Changing a minibinder's interface with a phage baseplate wedge protein

The target is a baseplate wedge protein, or possibly one domain of it, from an unclassified member of the Caudoviricetes.

Target sequence: MPSFFKKFPTLSYTVDGYNKDAMNIVTAAVLKRINVDKSYVYQSYDVPNGASAESLAYELYKDPTLCWVFFLVNGMVNPLLDWPMDDSVLEEFVVAKYGSLNAILYFTDLDGYRLDDVAEANVRAFIALGNPMPANVHPVTALESESEANRRRGKITIVAPRYINQFVDLFNKSIEGKV

Starting binder sequence: SDDDDDDDDDEEIEELEEQYEALMKFLEDLEDYLENADDDSAQQKRFKRYYKILKKLVKLELEDIAEKLS

Modelled complex:
Amino acid sequence: MPSFFKKFPTLSYTVDGYNKDAMNIVTAAVLKRINVDKSYVYQSYDVPNGASAESLAYELYKDPTLCWVFFLVNGMVNPLLDWPMDDSVLEEFVVAKYGSLNAILYFTDLDGYRLDDVAEANVRAFIALGNPMPANVHPVTALESESEANRRRGKITIVAPRYINQFVDLFNKSIEGKV
Amino acid sequence: SDDDDDDDDDEEIEELEEQYEALMKFLEDLEDYLENADDDSAQQKRFKRYYKILKKLVKLELEDIAEKLS
């Protein structure tokens, strides 16, 4: 990993650990407690390329400090990694993780199903002998794989702008839930 | 004759205890981050604020679960 990601100590047990489970518990609990777990409060939203969480919060809610709402309702443990990257950051990330944008991670058939390990090894051996890429496979590069993952990362849930003030009011009352 | 519904309660209690343990571990991680992380950049300040919110939410949920287990 490049050193610039190491500047931000993060919750390192993110993907498969109790942190994700705990985040899901907390998110479900607070949304139920404030009684806004109705589908009409939320909507799907495609994050524009290069939009920061703050710029999107300003655009949608007229308040850039409300970006935490995006993080909370989408169960983001680490917003640095869970927020969609712009194209230049994504390319730097791919080079750092895989060594090259064009590294072939795996192959699929023409229907998009990933080849098993034996079939992949045969394709790699076939190419290593100087043969052209077989016409019945598609090589998936590191950039293609991570671009698809980032596109999915860019499809978030938002609190609909007409409900944001009510959401924040109810949230603030919930966390002040003393006597 | 009407006391045999404890099996459902035992499963619910086990689920609550598992949730409690996961939340306690998450709380420890949040506290470690908040104690040790620099906030020299706007992004670091943003993460500290978000994790302070999460810490408070985790504590509230731990209190709710503890009450249900008592």

All structures and outcomes described here are computed predictions, and none has been verified by measurement.

The first variant makes two changes to the starting binder, K25→M in helix 1 and L60→M in helix 2. K25 rests against the target's Y18, and L60 against its I175. The variant is predicted to bind better and becomes the template, the design on which further changes are made and against which they are judged. M25 keeps the same partner, while M60 reaches target R33 and K178 as well as I175. The longer, flexible methionine may cover more surface, but neither change is tested alone.

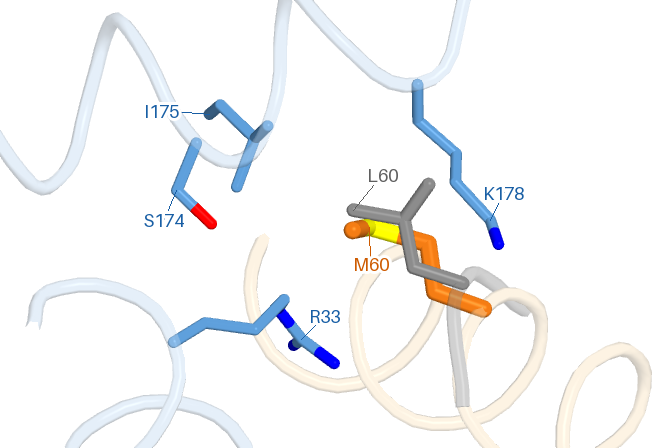
L60→M beside target R33, S174, I175 and K178, with the old side chain gray, the new one orange and the target's residues blue. Only one of the repeated predictions is pictured each time, with dashes for its possible hydrogen bonds; some don't hold up in repeat predictions, and the text doesn't count them.

Next come Y50→A and V58→L, both in helix 2. The ring of Y50 lies among target W68, F71, L72 and P79, and its hydroxyl hydrogen-bonds to the backbone of F71 and M76. V58 touches target V26. By the score, this variant is far inferior, and the template stays. The binder cannot be placed reliably, so its new contacts are unknown. A likely cause is that alanine leaves the tyrosine's hydrophobic pocket empty, though L58 may contribute.

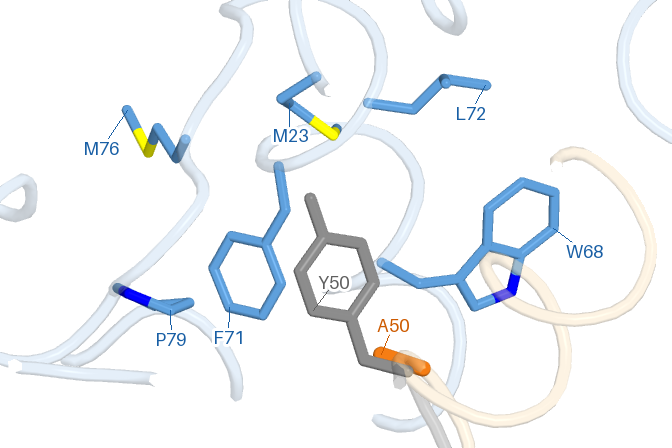
Y50→A with target M23, W68, F71, L72, M76 and P79.

Another variant pairs Y50→F with R46→Y, one turn earlier in the helix. R46 forms a salt bridge with target E54 and lies along C67 and F71. Predicted binding is about the same, so neither change is kept. F50 loses the backbone hydrogen bonds but still occupies the pocket and adds target M23. Y46 gives up the salt bridge and lies against target E54, P64, T65 and C67. This suggests that the ring at position 50 matters more than its hydroxyl, unless the two changes offset each other.

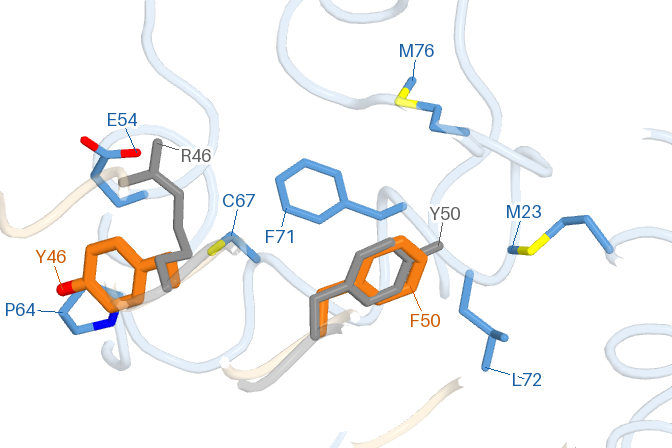
Y50→F and R46→Y with target M23, E54, P64, C67, F71, L72 and M76.

E18→R in helix 1 is tried with F47→M in helix 2. E18 has no stable partner on the target, whereas F47 covers the target's P79 and L80. The pair is superior by the score, and both changes enter the template. R18 makes a salt bridge with target D21, and M47 touches the same residues as the phenylalanine did. Replacing a negative charge with a positive one near an aspartate is the simplest explanation, although the methionine could also help.

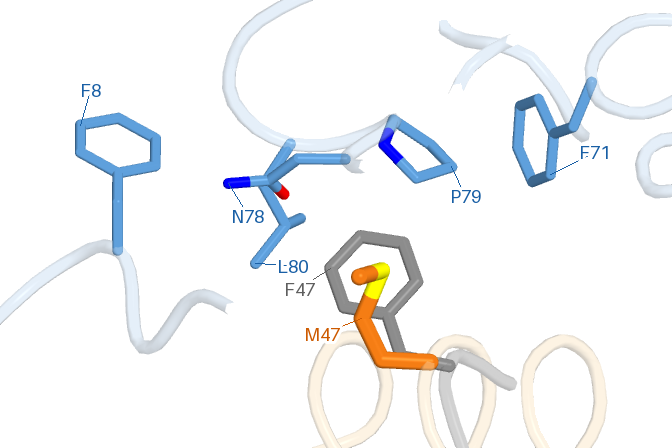
F47→M with target F8, F71, N78, P79 and L80.

The next changes are Q19→K and L57→T. Q19, in helix 1, leans on target I25, while L57, in helix 2, sits among target V26, V30 and F171. This variant is predicted to bind worse and is set aside. K19 still meets I25, but T57 no longer reaches F171. Threonine is shorter and more polar than leucine, which probably suits this hydrophobic patch poorly.

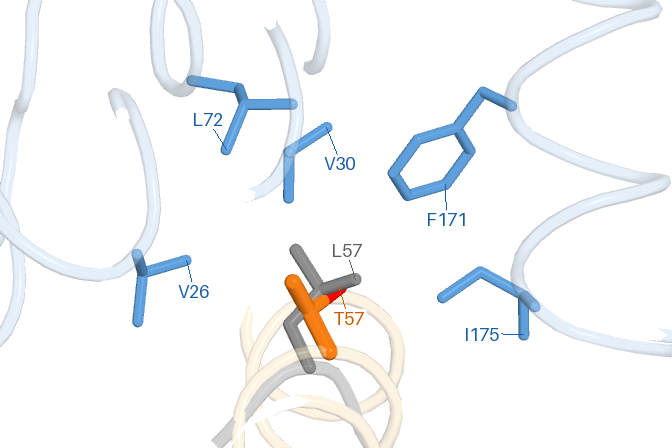
L57→T with target V26, V30, L72, F171 and I175.

In helix 1, A22→L is combined with F26→L. Binder A22 only grazes the target's Y18, D21 and A22, while F26 spreads over its L11, N19, A22 and M23. The result is inferior to the template by the score. L22 gains firmer contact with target Y18 and A22, but L26 retains only target A22, and binder R18 loses its salt bridge. Both the missing ring and crowding at position 22 are plausible causes.

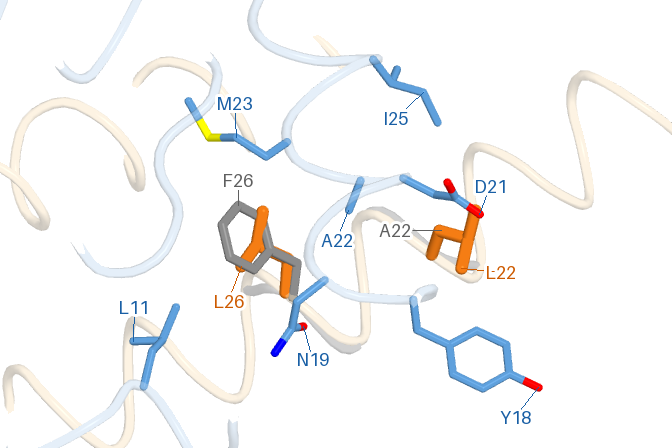
F26→L and A22→L with target L11, Y18, N19, D21, A22, M23 and I25.

F26→N replaces the same ring, this time alongside Q44→L at a helix 2 position with no lasting target contact. The variant is predicted to bind worse, and the template is retained. N26 touches only target N19, and L44 finds no partner. The binder also shifts, rearranging the contacts of helix 1 and breaking the bridge from R18 to target D21. The phenylalanine may help hold this helix in place.

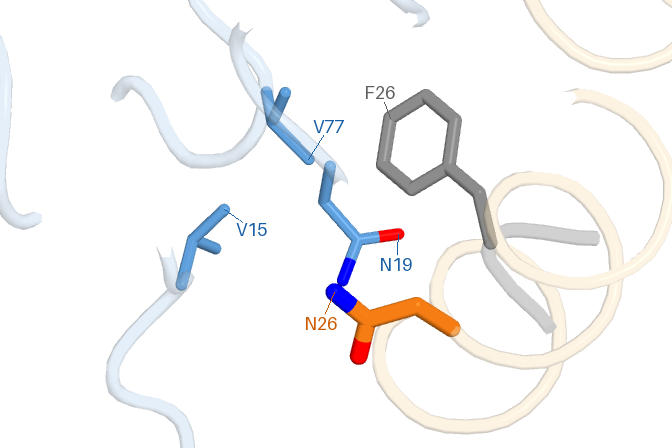
F26→N with target V15, N19 and V77, with the old binder superimposed on the new pose.

Y50→F returns, now with L57→A. In the template, Y50 bonds to the backbone of target F71 and M76, and L57 contacts target V26, V30 and F171. By the score the combination is inferior, and it is dropped. F50 fills its pocket as it did earlier, but A57 only brushes target V26, V30 and I175. Since F50 was tolerated in another pairing, the lost bulk at position 57 is the likelier cause.

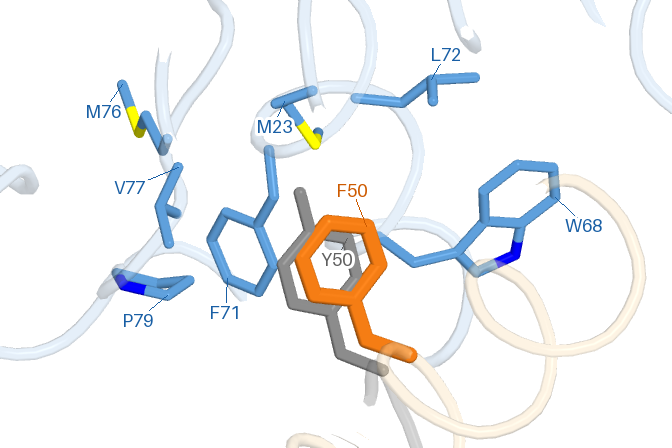
Y50→F with target M23, W68, F71, L72, M76, V77 and P79.

The following variant carries F26→E and D39→P. F26 covers the target patch from L11 to M23, while D39 lies in a binder loop without a regular partner. It is predicted to bind worse than the template. E26 hydrogen-bonds to target N19 and touches A22, but loses L11 and M23, and P39 makes no stable contact. A polar bond apparently does not repay the lost hydrophobic packing, though proline might also affect the loop.

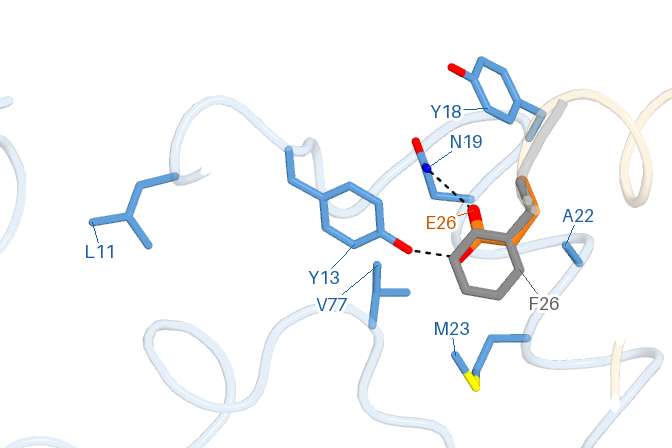
F26→E with target L11, Y13, Y18, N19, A22, M23 and V77.

Three changes now come together: F26→A, I53→V and L57→M. I53 lies against target W68 and F171, with L57 sharing F171 and F26 covering its usual patch. This variant is predicted to bind much worse and is discarded. A26 scarcely reaches target N19 and A22, and V53 loses W68. M57 keeps the leucine's partners and adds target L72. Shortening hydrophobic side chains on both helices at once probably accounts for the large drop.

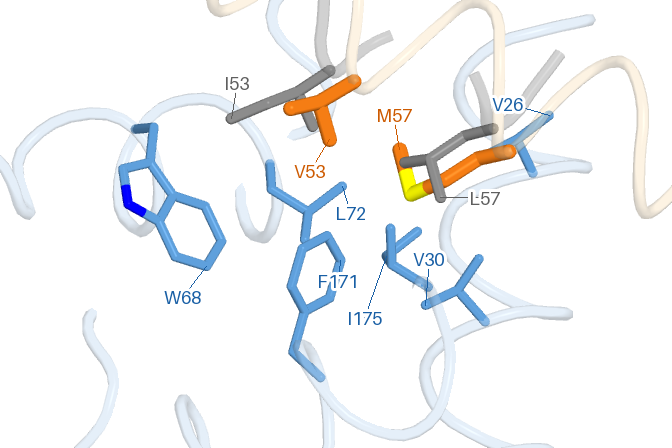
L57→M and I53→V with target V26, V30, W68, L72, F171 and I175.

Another set consists of A22→S, R46→N and R49→H. Binder A22 lies at the edge of contact with target Y18, D21 and A22. In helix 2, R46 bridges to target E54 and touches C67 and F71, while R49 has no consistent partner. The variant is superior by the score and becomes the template. S22 hydrogen-bonds to target D21 and touches Y18, N46 hydrogen-bonds to target E54 and keeps C67, and H49 settles against target W68. Short polar side chains and a new ring contact may together outweigh the salt bridges lost at position 46 and between binder D64 and target R33.

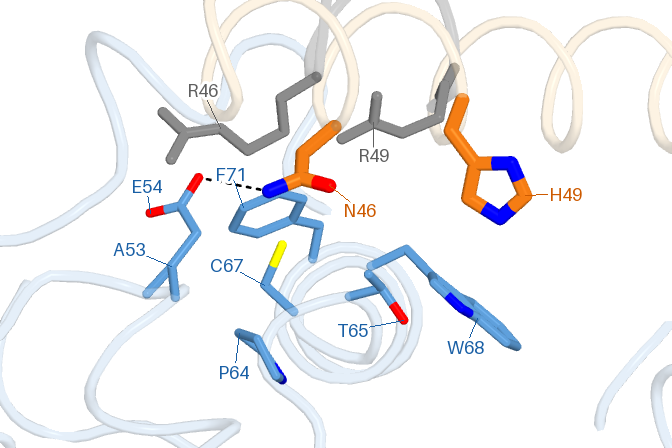
R46→N and R49→H with target A53, E54, P64, T65, C67, W68 and F71.

On this template, R18→L and L30→V in helix 1 accompany the reversal M60→L. R18 pairs with target D21, L30 touches target L11, and M60 touches target I175. The score hardly moves, and the template stands. L18 and V30 have no stable contacts, binder S22 loses its hydrogen bond, and L60 meets target I175 and K178. The contacts do not explain why these losses cost so little, but the result cautions against treating R18 or M60 as essential.

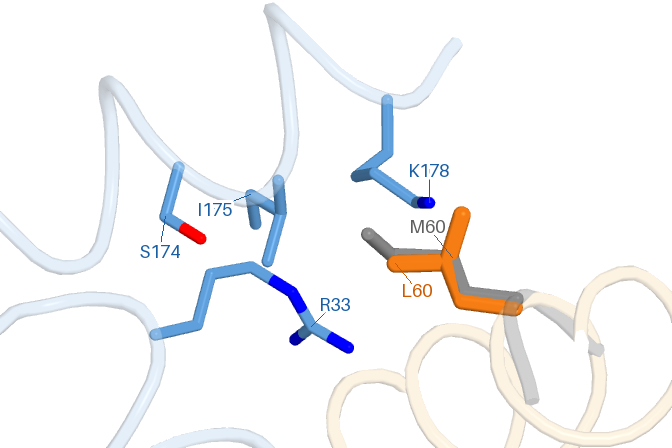
M60→L with target R33, S174, I175 and K178.

Y50→M and E61→W both alter helix 2. Y50 occupies the pocket formed by target W68, F71, L72 and P79, while E61 lies on target V26 and A29 and forms a salt bridge with R33. The variant is far inferior by the score and is not kept. M50 holds on to F71 alone, and W61 to A29 alone. As with alanine, losing the ring at position 50 accompanies a large drop, although the broken salt bridge may share the blame.

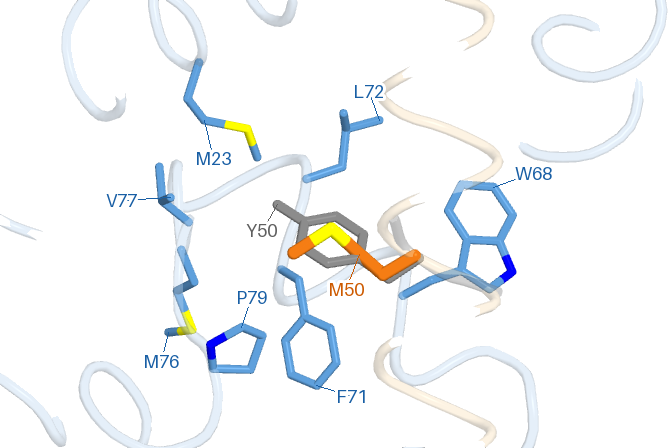
Y50→M with target M23, W68, F71, L72, M76, V77 and P79.

The same helix next receives N46→F, Y50→W and K56→R. N46 bonds to target E54, Y50 to the backbone of target F71 and M76, and K56 rests on target I175. This combination is predicted to bind worse, leaving the template in place. F46 abandons E54 for target F4, F5, F71, P79 and L80. W50 stays in the pocket and bonds to the backbone of target M76 and V77, and R56 bonds to that of I175. The binder shifts, however, and its F26 and D29 lose target L11 while its Y33 loses P9. The larger rings may gain local contacts at the expense of helix 1.

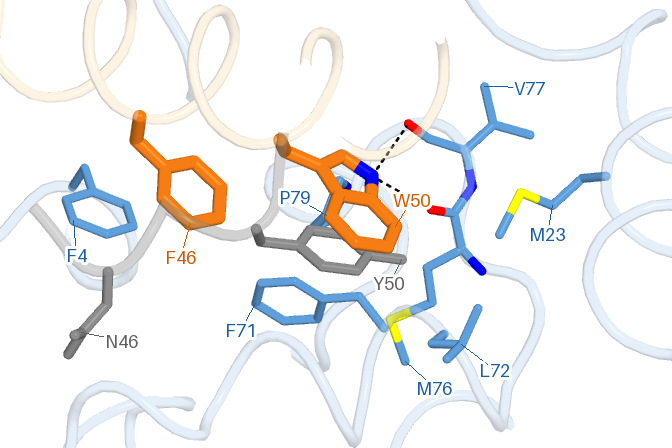
Y50→W and N46→F with target F4, M23, F71, L72, M76, V77 and P79.

Back in helix 1, M24→Q is paired with the reversal M25→K. M24 does not steadily engage the target, and M25 lies against target Y18. Predicted binding is essentially unchanged, and both methionines stay. Q24 remains free and K25 still touches Y18, though binder F26 loses target L11. The hydrocarbon stretch of lysine can probably serve here much as methionine does.

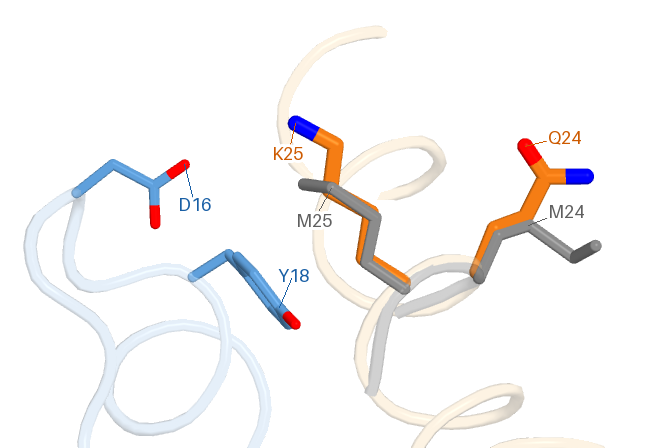
M25→K and M24→Q with target D16 and Y18.

Farther along that helix come D29→N and N36→Q. D29 touches target L11 and Y18 and hydrogen-bonds to the latter, while N36 has no regular partner. The variant is level with the template by the score and is not adopted. N29 keeps L11 and bonds to target N19 instead, Q36 stays free, and binder D64 gains salt bridges with target R33 and K178. Position 29 seems not to require a negative charge.

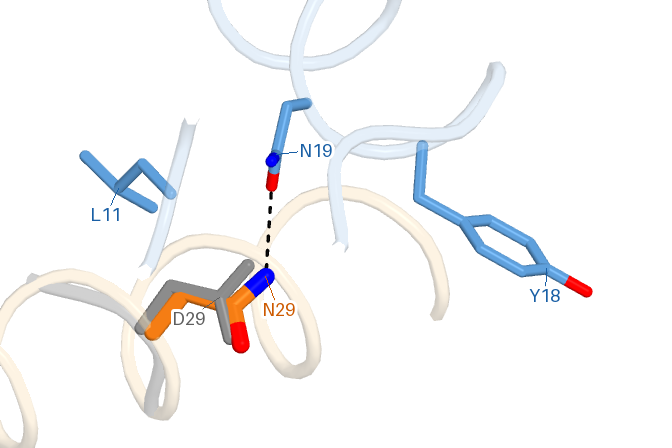
D29→N with target L11, Y18 and N19.

Q19→E is then combined with I53→L. Q19 contacts target I25, and I53 contacts target W68 and F171. This variant is predicted to bind about as well as the template, which is retained. Both new side chains keep those partners, although helix 1 loses a hydrogen bond to target D21 and some contact with L11. Leucine matches isoleucine in size, which may explain why it reaches W68 where valine did not.

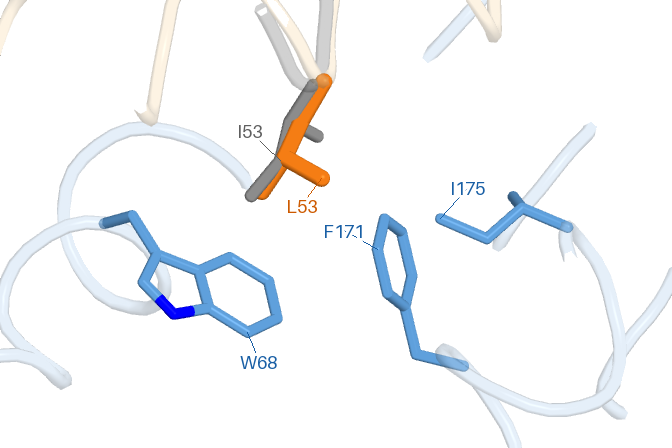
I53→L with target W68, F171 and I175.

The best design overall is therefore the template carrying E18→R, A22→S, K25→M, R46→N, F47→M, R49→H and L60→M. It is predicted to bind far better than the starting binder, and its interface is modelled with confidence.

Final binder sequence: SDDDDDDDDDEEIEELERQYESLMMFLEDLEDYLENADDDSAQQKNMKHYYKILKKLVKMELEDIAEKLS

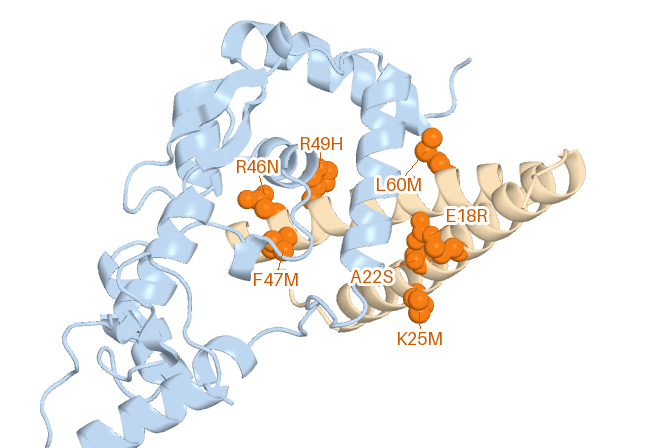
The whole final complex, with the target pale blue, the binder pale orange and the side chains that differ from the start shown as orange spheres.

Against this target, the predictions favor a hydrophobic core shared between the binder's two helices. Position 50 suits tyrosine, or perhaps phenylalanine, in the pocket of target W68, F71, L72 and P79. Position 26 suits phenylalanine over target L11, N19, A22 and M23. Leucine at 57 covers target V26, V30 and F171, and isoleucine or leucine at 53 spans target W68 and F171.

Around that core, the predictions favor short hydrogen-bonding side chains facing the target's acids, with S22 at D21 and N46 at E54, together with H49 against target W68. The favored design also pairs R18 with target D21 and E61 with target R33, and lays M47 over target P79 and L80. Binder positions 18, 19, 25, 29 and 60 appear more forgiving than the core.

The changes to avoid, by these predictions, are removing the ring at 26 or 50, shortening 53 or 57, and enlarging 46 and 50 together. Because every variant carries several changes, these preferences are inferences from the pattern across variants.